The binder covers a patch of β-strands and adjoining loops on an Imm33-like domain-containing protein from Bacteroidota. Tyrosines and tryptophans are plentiful on this surface, mixed with acidic side chains. Every structure here is computed rather than measured, as is every effect on binding, which is judged from the predicted interface.

Target sequence: MTWKEYEEVQKQICKENGADWQATPPDFIIGLATNLDKTPIYGVRDVRSDKTSGWYIWSGEYSAADDFYKPVCAAHLVDLFPPIVHYLGLAEGWRFIIDKDGYEDIWYEQD

Starting minibinder, 79 residues: QDYLRDYKDNAPEISRLVSIGDVVADPDLAEEFDEQVREMIERDGPRFVRALIQYMDAHPGQFSAEQRARVFAAARAAR

A model of the two together, with the target as the first chain:
């Protein structure tokens, strides 16, 4: 599946939730915690910057440690956890919790 | 992001769930656990589910695998 095909899925998810679609270019940076083999997976989209998408994604226990997030290009998620890519079009202020058994919670909460 | 700290507002409710005990060995405790989760979801909505999931991830020894499975089943049913 091409990145543009993923974007069409993202637009549908945005439409279903009343969110604006906001692109995450495949070369933009996501803050990705290690150990994504746990569930559920959490995502929060903060304000984007020059080459960062604003996305912070983790599973399991959250940590405020400086090294909790690793910078990863968004395109790498296609190889690591493809279902996450479907949510990357949600605009700043949007959040999600998903698991592999069909739990899905998508909401807006601007800090 | 500080949304993980919102479970502090639900600490009494979460403590009650922890105290219910062995839901595998006792069907009455399982029914009580399910009812308590459902009531809290009805009262507080998805915010309670978010808080409970975060708490379980931060305290893996306090909930059995069966209790965790029951929480997700209740959350899916409430959607």

The binder's N-terminal loop lies near target V44 and W58, its helix 3 crosses target Y42, I97 and W107, and its helix 4 sits by target P40 and Y103. Edits always refer to the binder, and each trial begins from the best design so far.

## Trial 1: Q1I/Y3I/D57N/A58H

Were the binder to take on Q1I/Y3I/D57N/A58H, the predicted result would be weaker binding. In the starting loop, Q1 hydrogen-bonds to target D46 and Y3 nestles among target Y42, V44, W58 and W107. On helix 3, D57 hydrogen-bonds to target Y42 and A58 meets target E61. The variant cannot be placed reliably. Losing the ring or the charge may matter, but the edits cannot be separated.

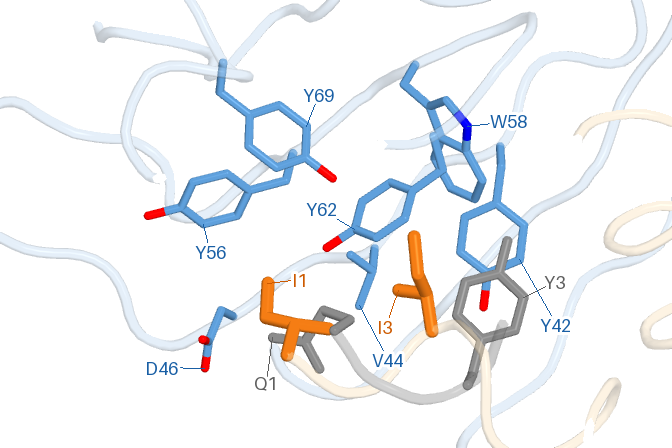
Y3I and Q1I near target Y42, V44, D46 and W58, with old side chains gray, new ones orange and target residues blue. Throughout, dashed lines are the polar contacts of just the one model drawn; the text follows the consensus of the predictions, so the two can differ.

## Trial 2: Q1E/L4F

With Q1E/L4F, the binder is expected to bind about as tightly. The larger F4 keeps leucine's contact with target W58 and also reaches target Y62. However, E1 trades a hydrogen bond to target D46 for a like-charge encounter, and binder R47 loses its salt bridge to target E109. Gains and losses may cancel, and the starting design stays.

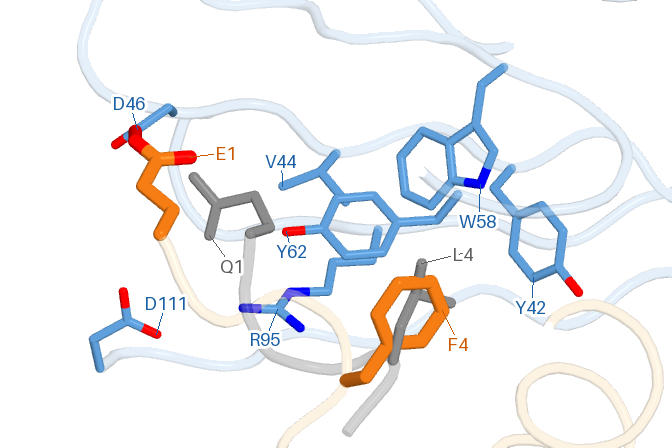
L4F and Q1E beside target D46, W58 and Y62.

## Trial 3: R50Y/I53F

The R50Y/I53F variant is predicted to bind less avidly than the best design so far. On helix 3, R50 lies against target I97 and W107 and pairs with target D105, while I53 fits against target P40, Y42 and Y103. No dependable pose emerges. Tyrosine cannot keep the salt bridge, and phenylalanine may crowd its neighbors.

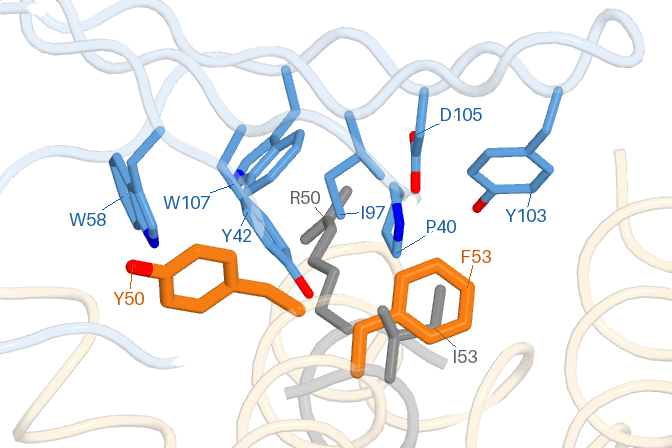
I53F and R50Y with target Y42, Y103, D105 and W107.

## Trial 4: R47P/R50N/D57L/F72Y

Against the target, R47P/R50N/D57L/F72Y is predicted to perform worse than the best design so far. It removes the arginines that pair with target E109 and D105 and the carboxylate that bonds to target Y42, and adds a hydroxyl to the ring touching target P40 and Y103. Its own contacts are uncertain. Proline may also disturb helix 3.

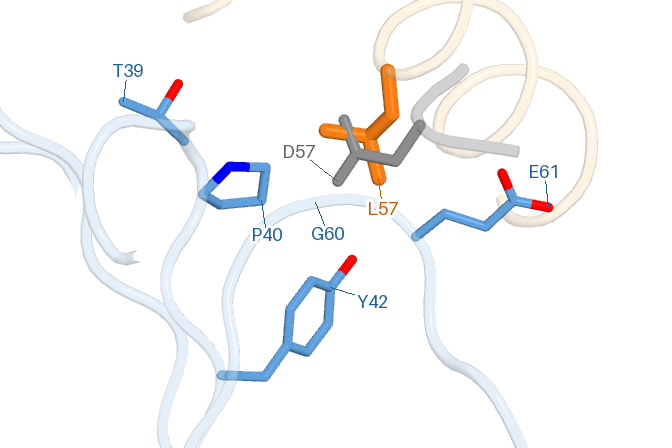
D57L beside target Y42, G60 and E61.

## Trial 5: R5F/D22V/D57E/F72E

Adopting R5F/D22V/D57E/F72E would bring a predicted loss in binding. Binder R5 and D22 have no lasting target contacts, and the variant finds no reliable placement. Plausibly, E57 is too long for the bond to target Y42, or charged E72 replaces a ring poorly against target P40 and Y103.

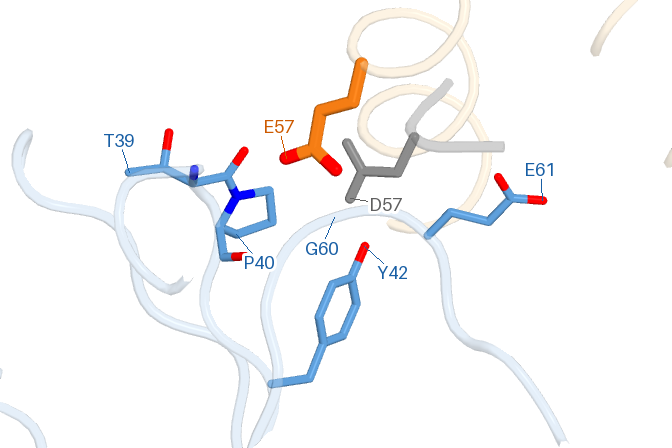
D57E, laid onto the earlier design's pose, near target Y42, G60 and E61.

## Trial 6: P46Q/R50Q/D57S/F72V

With P46Q/R50Q/D57S/F72V, the binder is expected to bind less tightly. Binder P46 only grazes target D105. The other edits remove the charge facing target D105 and shorten side chains that meet target Y42 and P40. Lost charge and reach are reasonable suspects, though the new arrangement is unresolved.

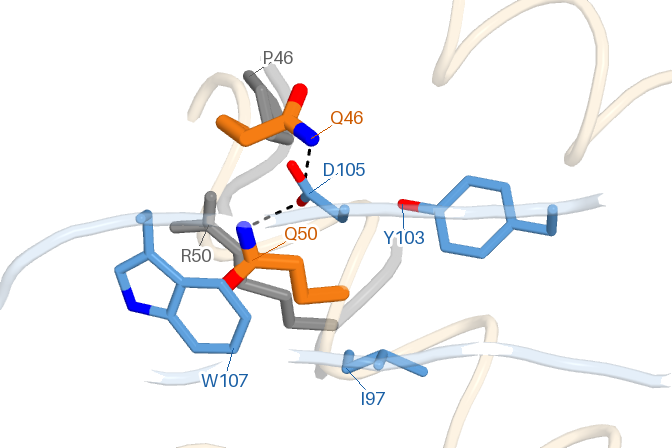
R50Q and P46Q with target I97, Y103, D105 and W107.

## Trial 7: Q1N/Y3A/R50K/D57L

The Q1N/Y3A/R50K/D57L variant is predicted to bind less avidly than the best design so far. Its pose is uncertain, leaving only chemistry to reason from. Binder N1 has less reach toward target D46, A3 lacks the ring that met target W58, and L57 has no side-chain partner to offer the hydroxyl of target Y42. Binder K50 stays positive but lacks arginine's flat, hydrogen-bonding end group.

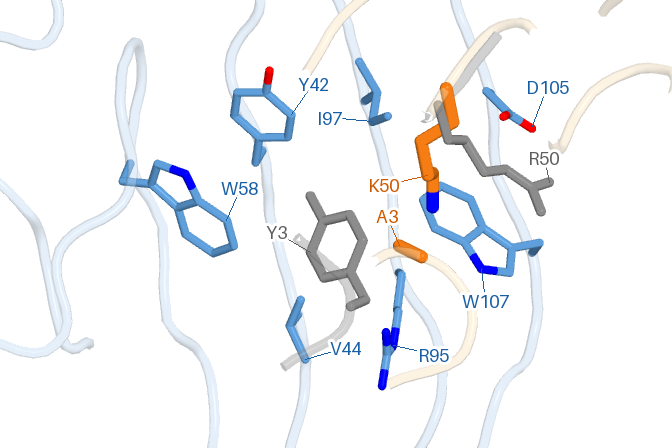
Y3A and R50K, laid onto the earlier design's pose, with target W58, D105 and W107.

## Trial 8: R50F/Q54D

R50F/Q54D is predicted to perform worse against the target than the best design so far. Phenylalanine gives up the salt bridge to target D105, and binder Q54, which rests on target Y42, becomes shorter and negative. There is no trustworthy pose, but both edits make helix 3 more negative, which may suit this acidic surface poorly.

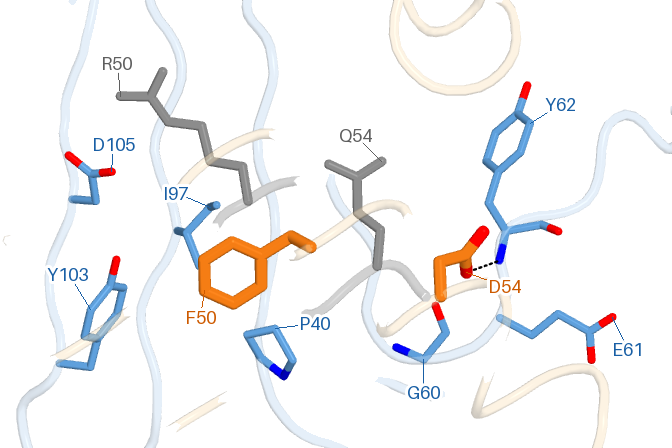
R50F and Q54D near target E61, I97, Y103 and D105.

## Trial 9: D2N/R79Q

Were the binder to take on D2N/R79Q, the predicted result would be improved binding. At the C-terminus, R79 only brushes target Y103 and E104, whereas Q79 lies against that tyrosine and hydrogen-bonds to the glutamate's backbone. Binder position 2 has no persistent contact either way, though shedding a negative charge could help.

Elsewhere, binder D6 no longer sits near the like-charged target E109, binder R47 loses its salt bridge there, and binder I53 leaves target Y103. Neither edit can take sole credit, and both are carried forward.

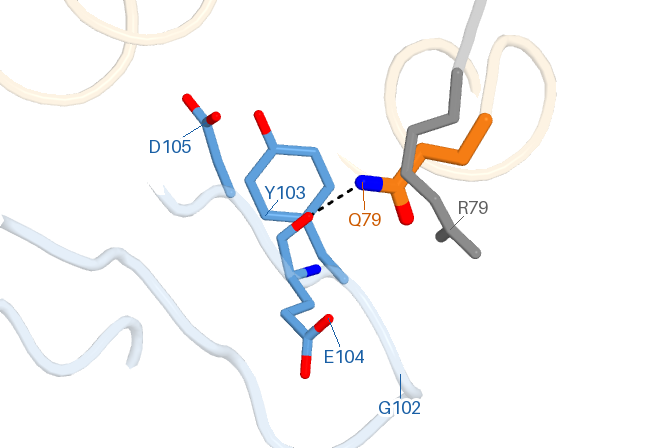
R79Q beside target G102, Y103, E104 and D105.

## Trial 10: Q1M/L4F

With Q1M/L4F, the binder is expected to bind about as tightly as the best design so far. In that design, the backbone of binder Q1 hydrogen-bonds to target Y62, and binder L4 skims target R95 and W107. M1 swaps the bond for packing against target Y62, while F4 finds no steady partner. The added hydrophobic surface seems to gain little, and neither edit is kept.

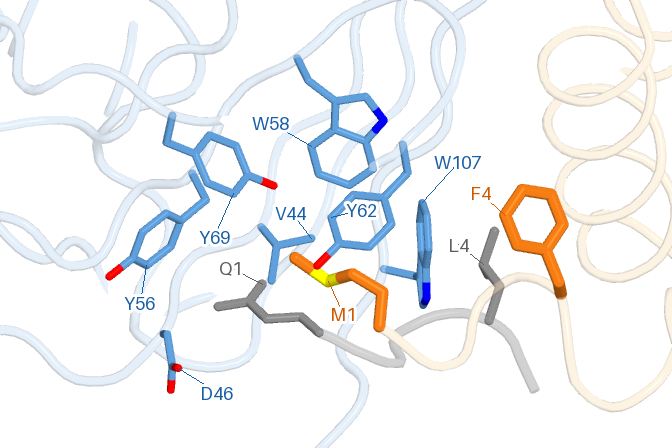
Q1M and L4F near target Y56, W58, Y62 and W107.

## Trial 11: Q1M/L4F/V49A/A74I

The Q1M/L4F/V49A/A74I variant is predicted to bind more avidly than the best design so far. This time F4 settles among target Y42, W58 and Y62, and M1 touches target Y56 while retaining the backbone bond to target Y62. Binder Y3 gains a hydrogen bond to target D46, and binder R5 a salt bridge to target D111.

On the helices, the smaller A49 nearly lets go of target Y103 as binder I53 regains it, and I74 has no steady target contact. Binder R50 and F72 lose packing with target I97 and D99, respectively. Only V49A/A74I distinguishes this variant from trial 10, so one or both may reseat the helices and let the loop engage. All four edits are carried forward.

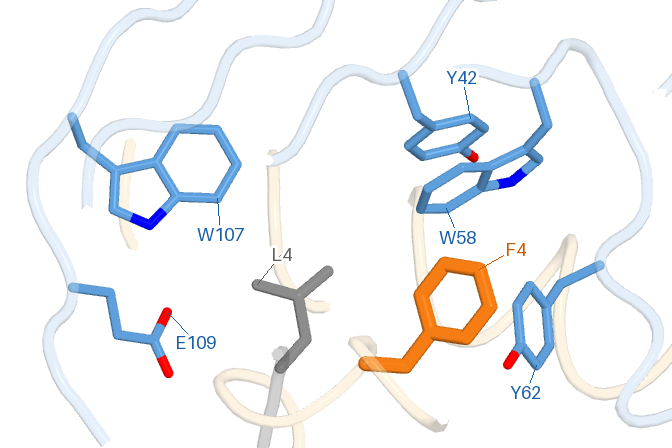
L4F among target Y42, W58 and Y62.

## Trial 12: I53R/D57E

Against the target, I53R/D57E is predicted to perform far worse than the best design so far. Binder I53 sits among target Y42, I97 and Y103, while binder D57 bonds to target Y42 and lies along target G60 and E61. The variant has no credible pose. A long, charged arginine probably fits the nonpolar site badly, and glutamate may overshoot.

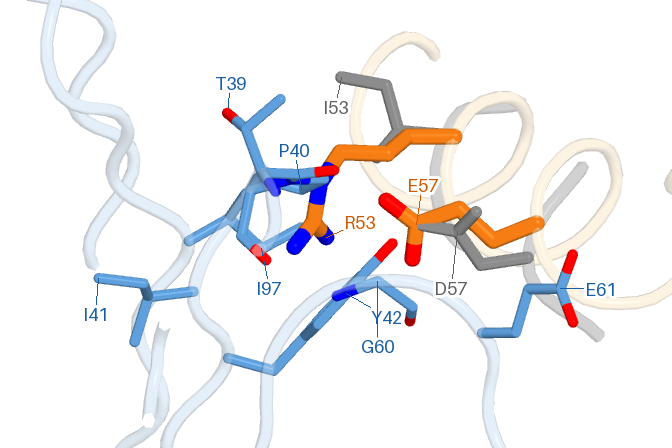
D57E and I53R, laid onto the earlier design's pose, with target Y42, G60, E61 and I97.

## Trial 13: R50K/R76Y

Taking on R50K/R76Y would cause a large predicted loss of binding. Binder R50 pairs with target D105, and R76 on helix 4 now pairs with target D99 and D101 while leaning on target Y103. The new contacts cannot be determined, but tyrosine forfeits those salt bridges, and lysine may imitate arginine poorly.

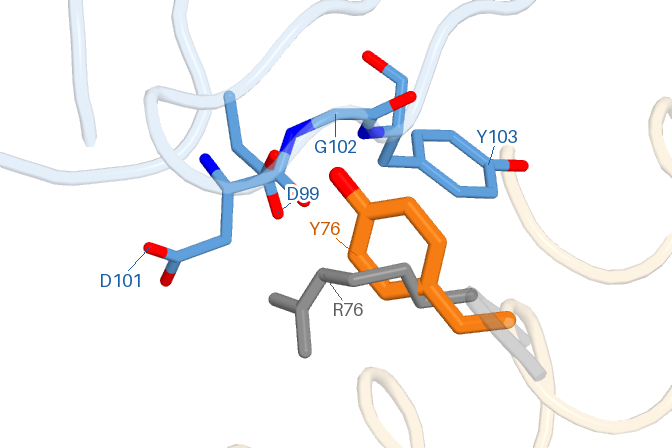
R76Y, laid onto the earlier design's pose, near target D99, D101 and Y103.

## Trial 14: R50K/F72M

With R50K/F72M, the binder is expected to bind much less tightly. Both edits look conservative, yet each removes a flat group, from R50 beside target D105 and W107 and from F72 against target P40. Shape may matter beyond charge and hydrophobicity, although the pose is unreliable and neither edit is tested alone.

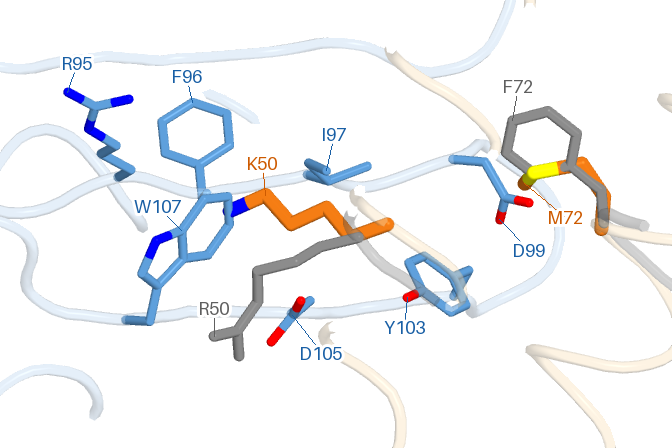
R50K and F72M, laid onto the earlier design's pose, with target Y103, D105 and W107.

## Trial 15: M1Q/Q79R

The M1Q/Q79R variant is predicted to bind far less avidly than the best design so far. Both edits restore starting residues. Q1 loses hold of target Y56 and Y62, and R79 keeps the bond to the target E104 backbone but no longer rests on target Y103.

Binder Y3 also loses its bond to target D46, and binder I53 and Q54 leave target I97, although binder I53 gains target P40 and binder F72 gains target Y103. The chain ends may thus influence how the whole interface sits.

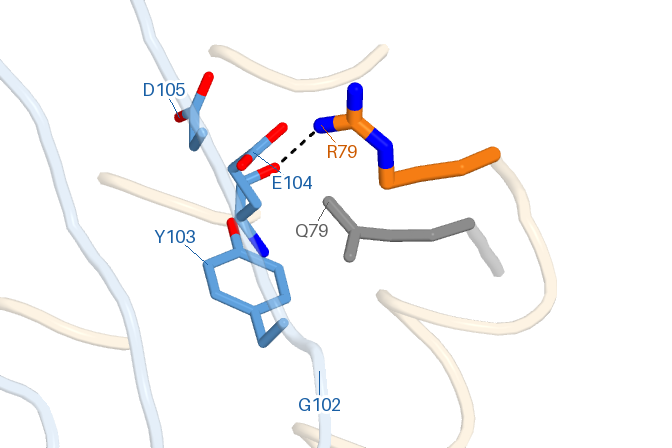
Q79R beside target G102, Y103, E104 and D105.

## Trial 16: A49D/P60R

A49D/P60R is predicted to perform far worse against the target than the best design so far. Binder A49 lies at the edge of target Y103, and P60, in a binder loop, touches target E61. No convincing placement results. Aspartate may be unwelcome near an acidic surface, or losing proline may loosen the loop despite arginine's complementary charge.

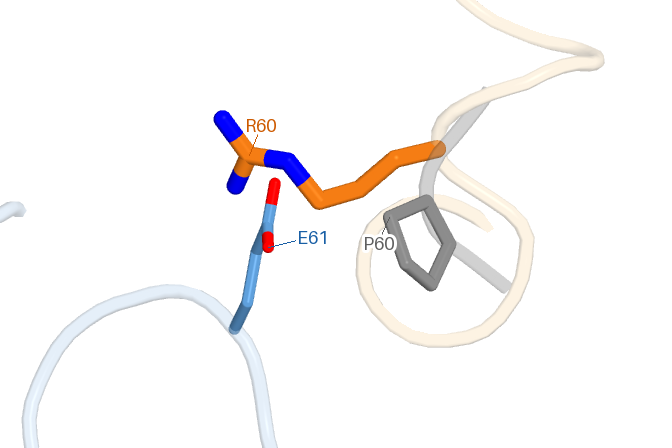
P60R, laid onto the earlier design's pose, beside target E61.

## Trial 17: N2I/Y3V

Were the binder to take on N2I/Y3V, predicted binding would fall sharply. Binder N2 hardly reaches target Y62, but binder Y3 fits against target V44, Y56 and W58 and hydrogen-bonds to target D46. Valine has neither ring nor hydroxyl, making it the likelier cause, though the pose is uncertain and N2I may contribute.

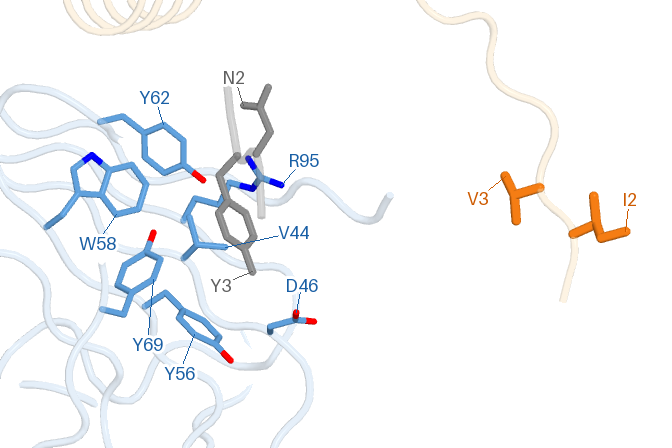
Y3V and N2I, laid onto the earlier design's pose, with target V44, D46, Y56, W58 and Y62.

## Trial 18: K8P/N10F

With K8P/N10F, the binder is expected to bind more tightly. Neither helix 1 position holds a steady target contact before or after. Binder R5 gains packing against target E109, while binder M1 leaves target Y56 and binder Q54 leaves target Y42 and I97. These contacts do not explain the gain, though proline might steady the neighboring loop. Both edits are kept.

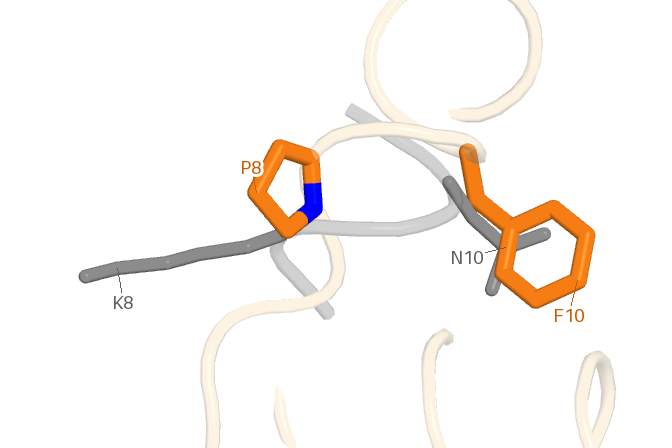
K8P and N10F, with no target residue close enough to be drawn.

## What the target wants

The best design overall carries Q1M/D2N/L4F/K8P/N10F/V49A/A74I/R79Q. Its interface is confidently modelled, and its predicted binding is far better than that of the starting design.

Final sequence: MNYFRDYPDFAPEISRLVSIGDVVADPDLAEEFDEQVREMIERDGPRFARALIQYMDAHPGQFSAEQRARVFAIARAAQ

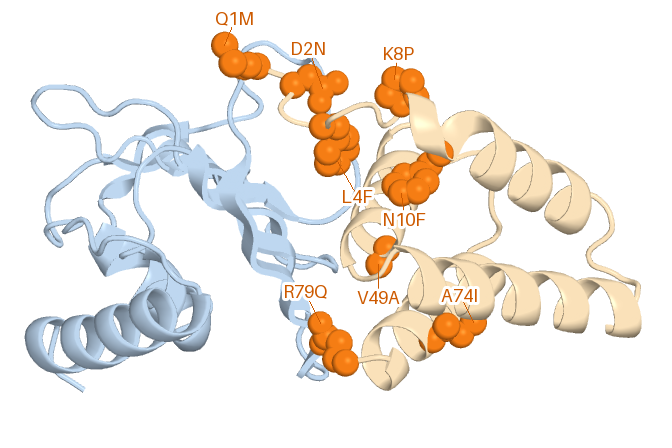
The final complex, with the target pale blue, the binder pale orange and side chains that differ from the start as orange spheres.

Because edits always come in groups, preferences at single positions are inferences. In the binder's N-terminal loop, the predictions favor aromatic rings: Y3 against target V44, Y56 and W58, with a hydrogen bond to target D46, and F4 against target Y42, W58 and Y62. Context matters, since M1 and F4 accompany a gain only alongside V49A/A74I.

On helix 3, they favor arginine at 50 for target D105 and W107, a branched hydrophobic isoleucine at 53 for target Y42, I97 and Y103, and a short aspartate at 57 to bond with target Y42. Farther along the binder, they favor phenylalanine at 72 against target P40, arginine at 76 near target D99, and neutral glutamine at 79 beside target Y103 and E104.

The predictions argue against shrinking binder Y3, putting charge at binder positions 49, 53 or 72, or restoring the original chain ends together. Even look-alike replacements deserve caution: every variant containing R50K or D57E is predicted to bind more weakly.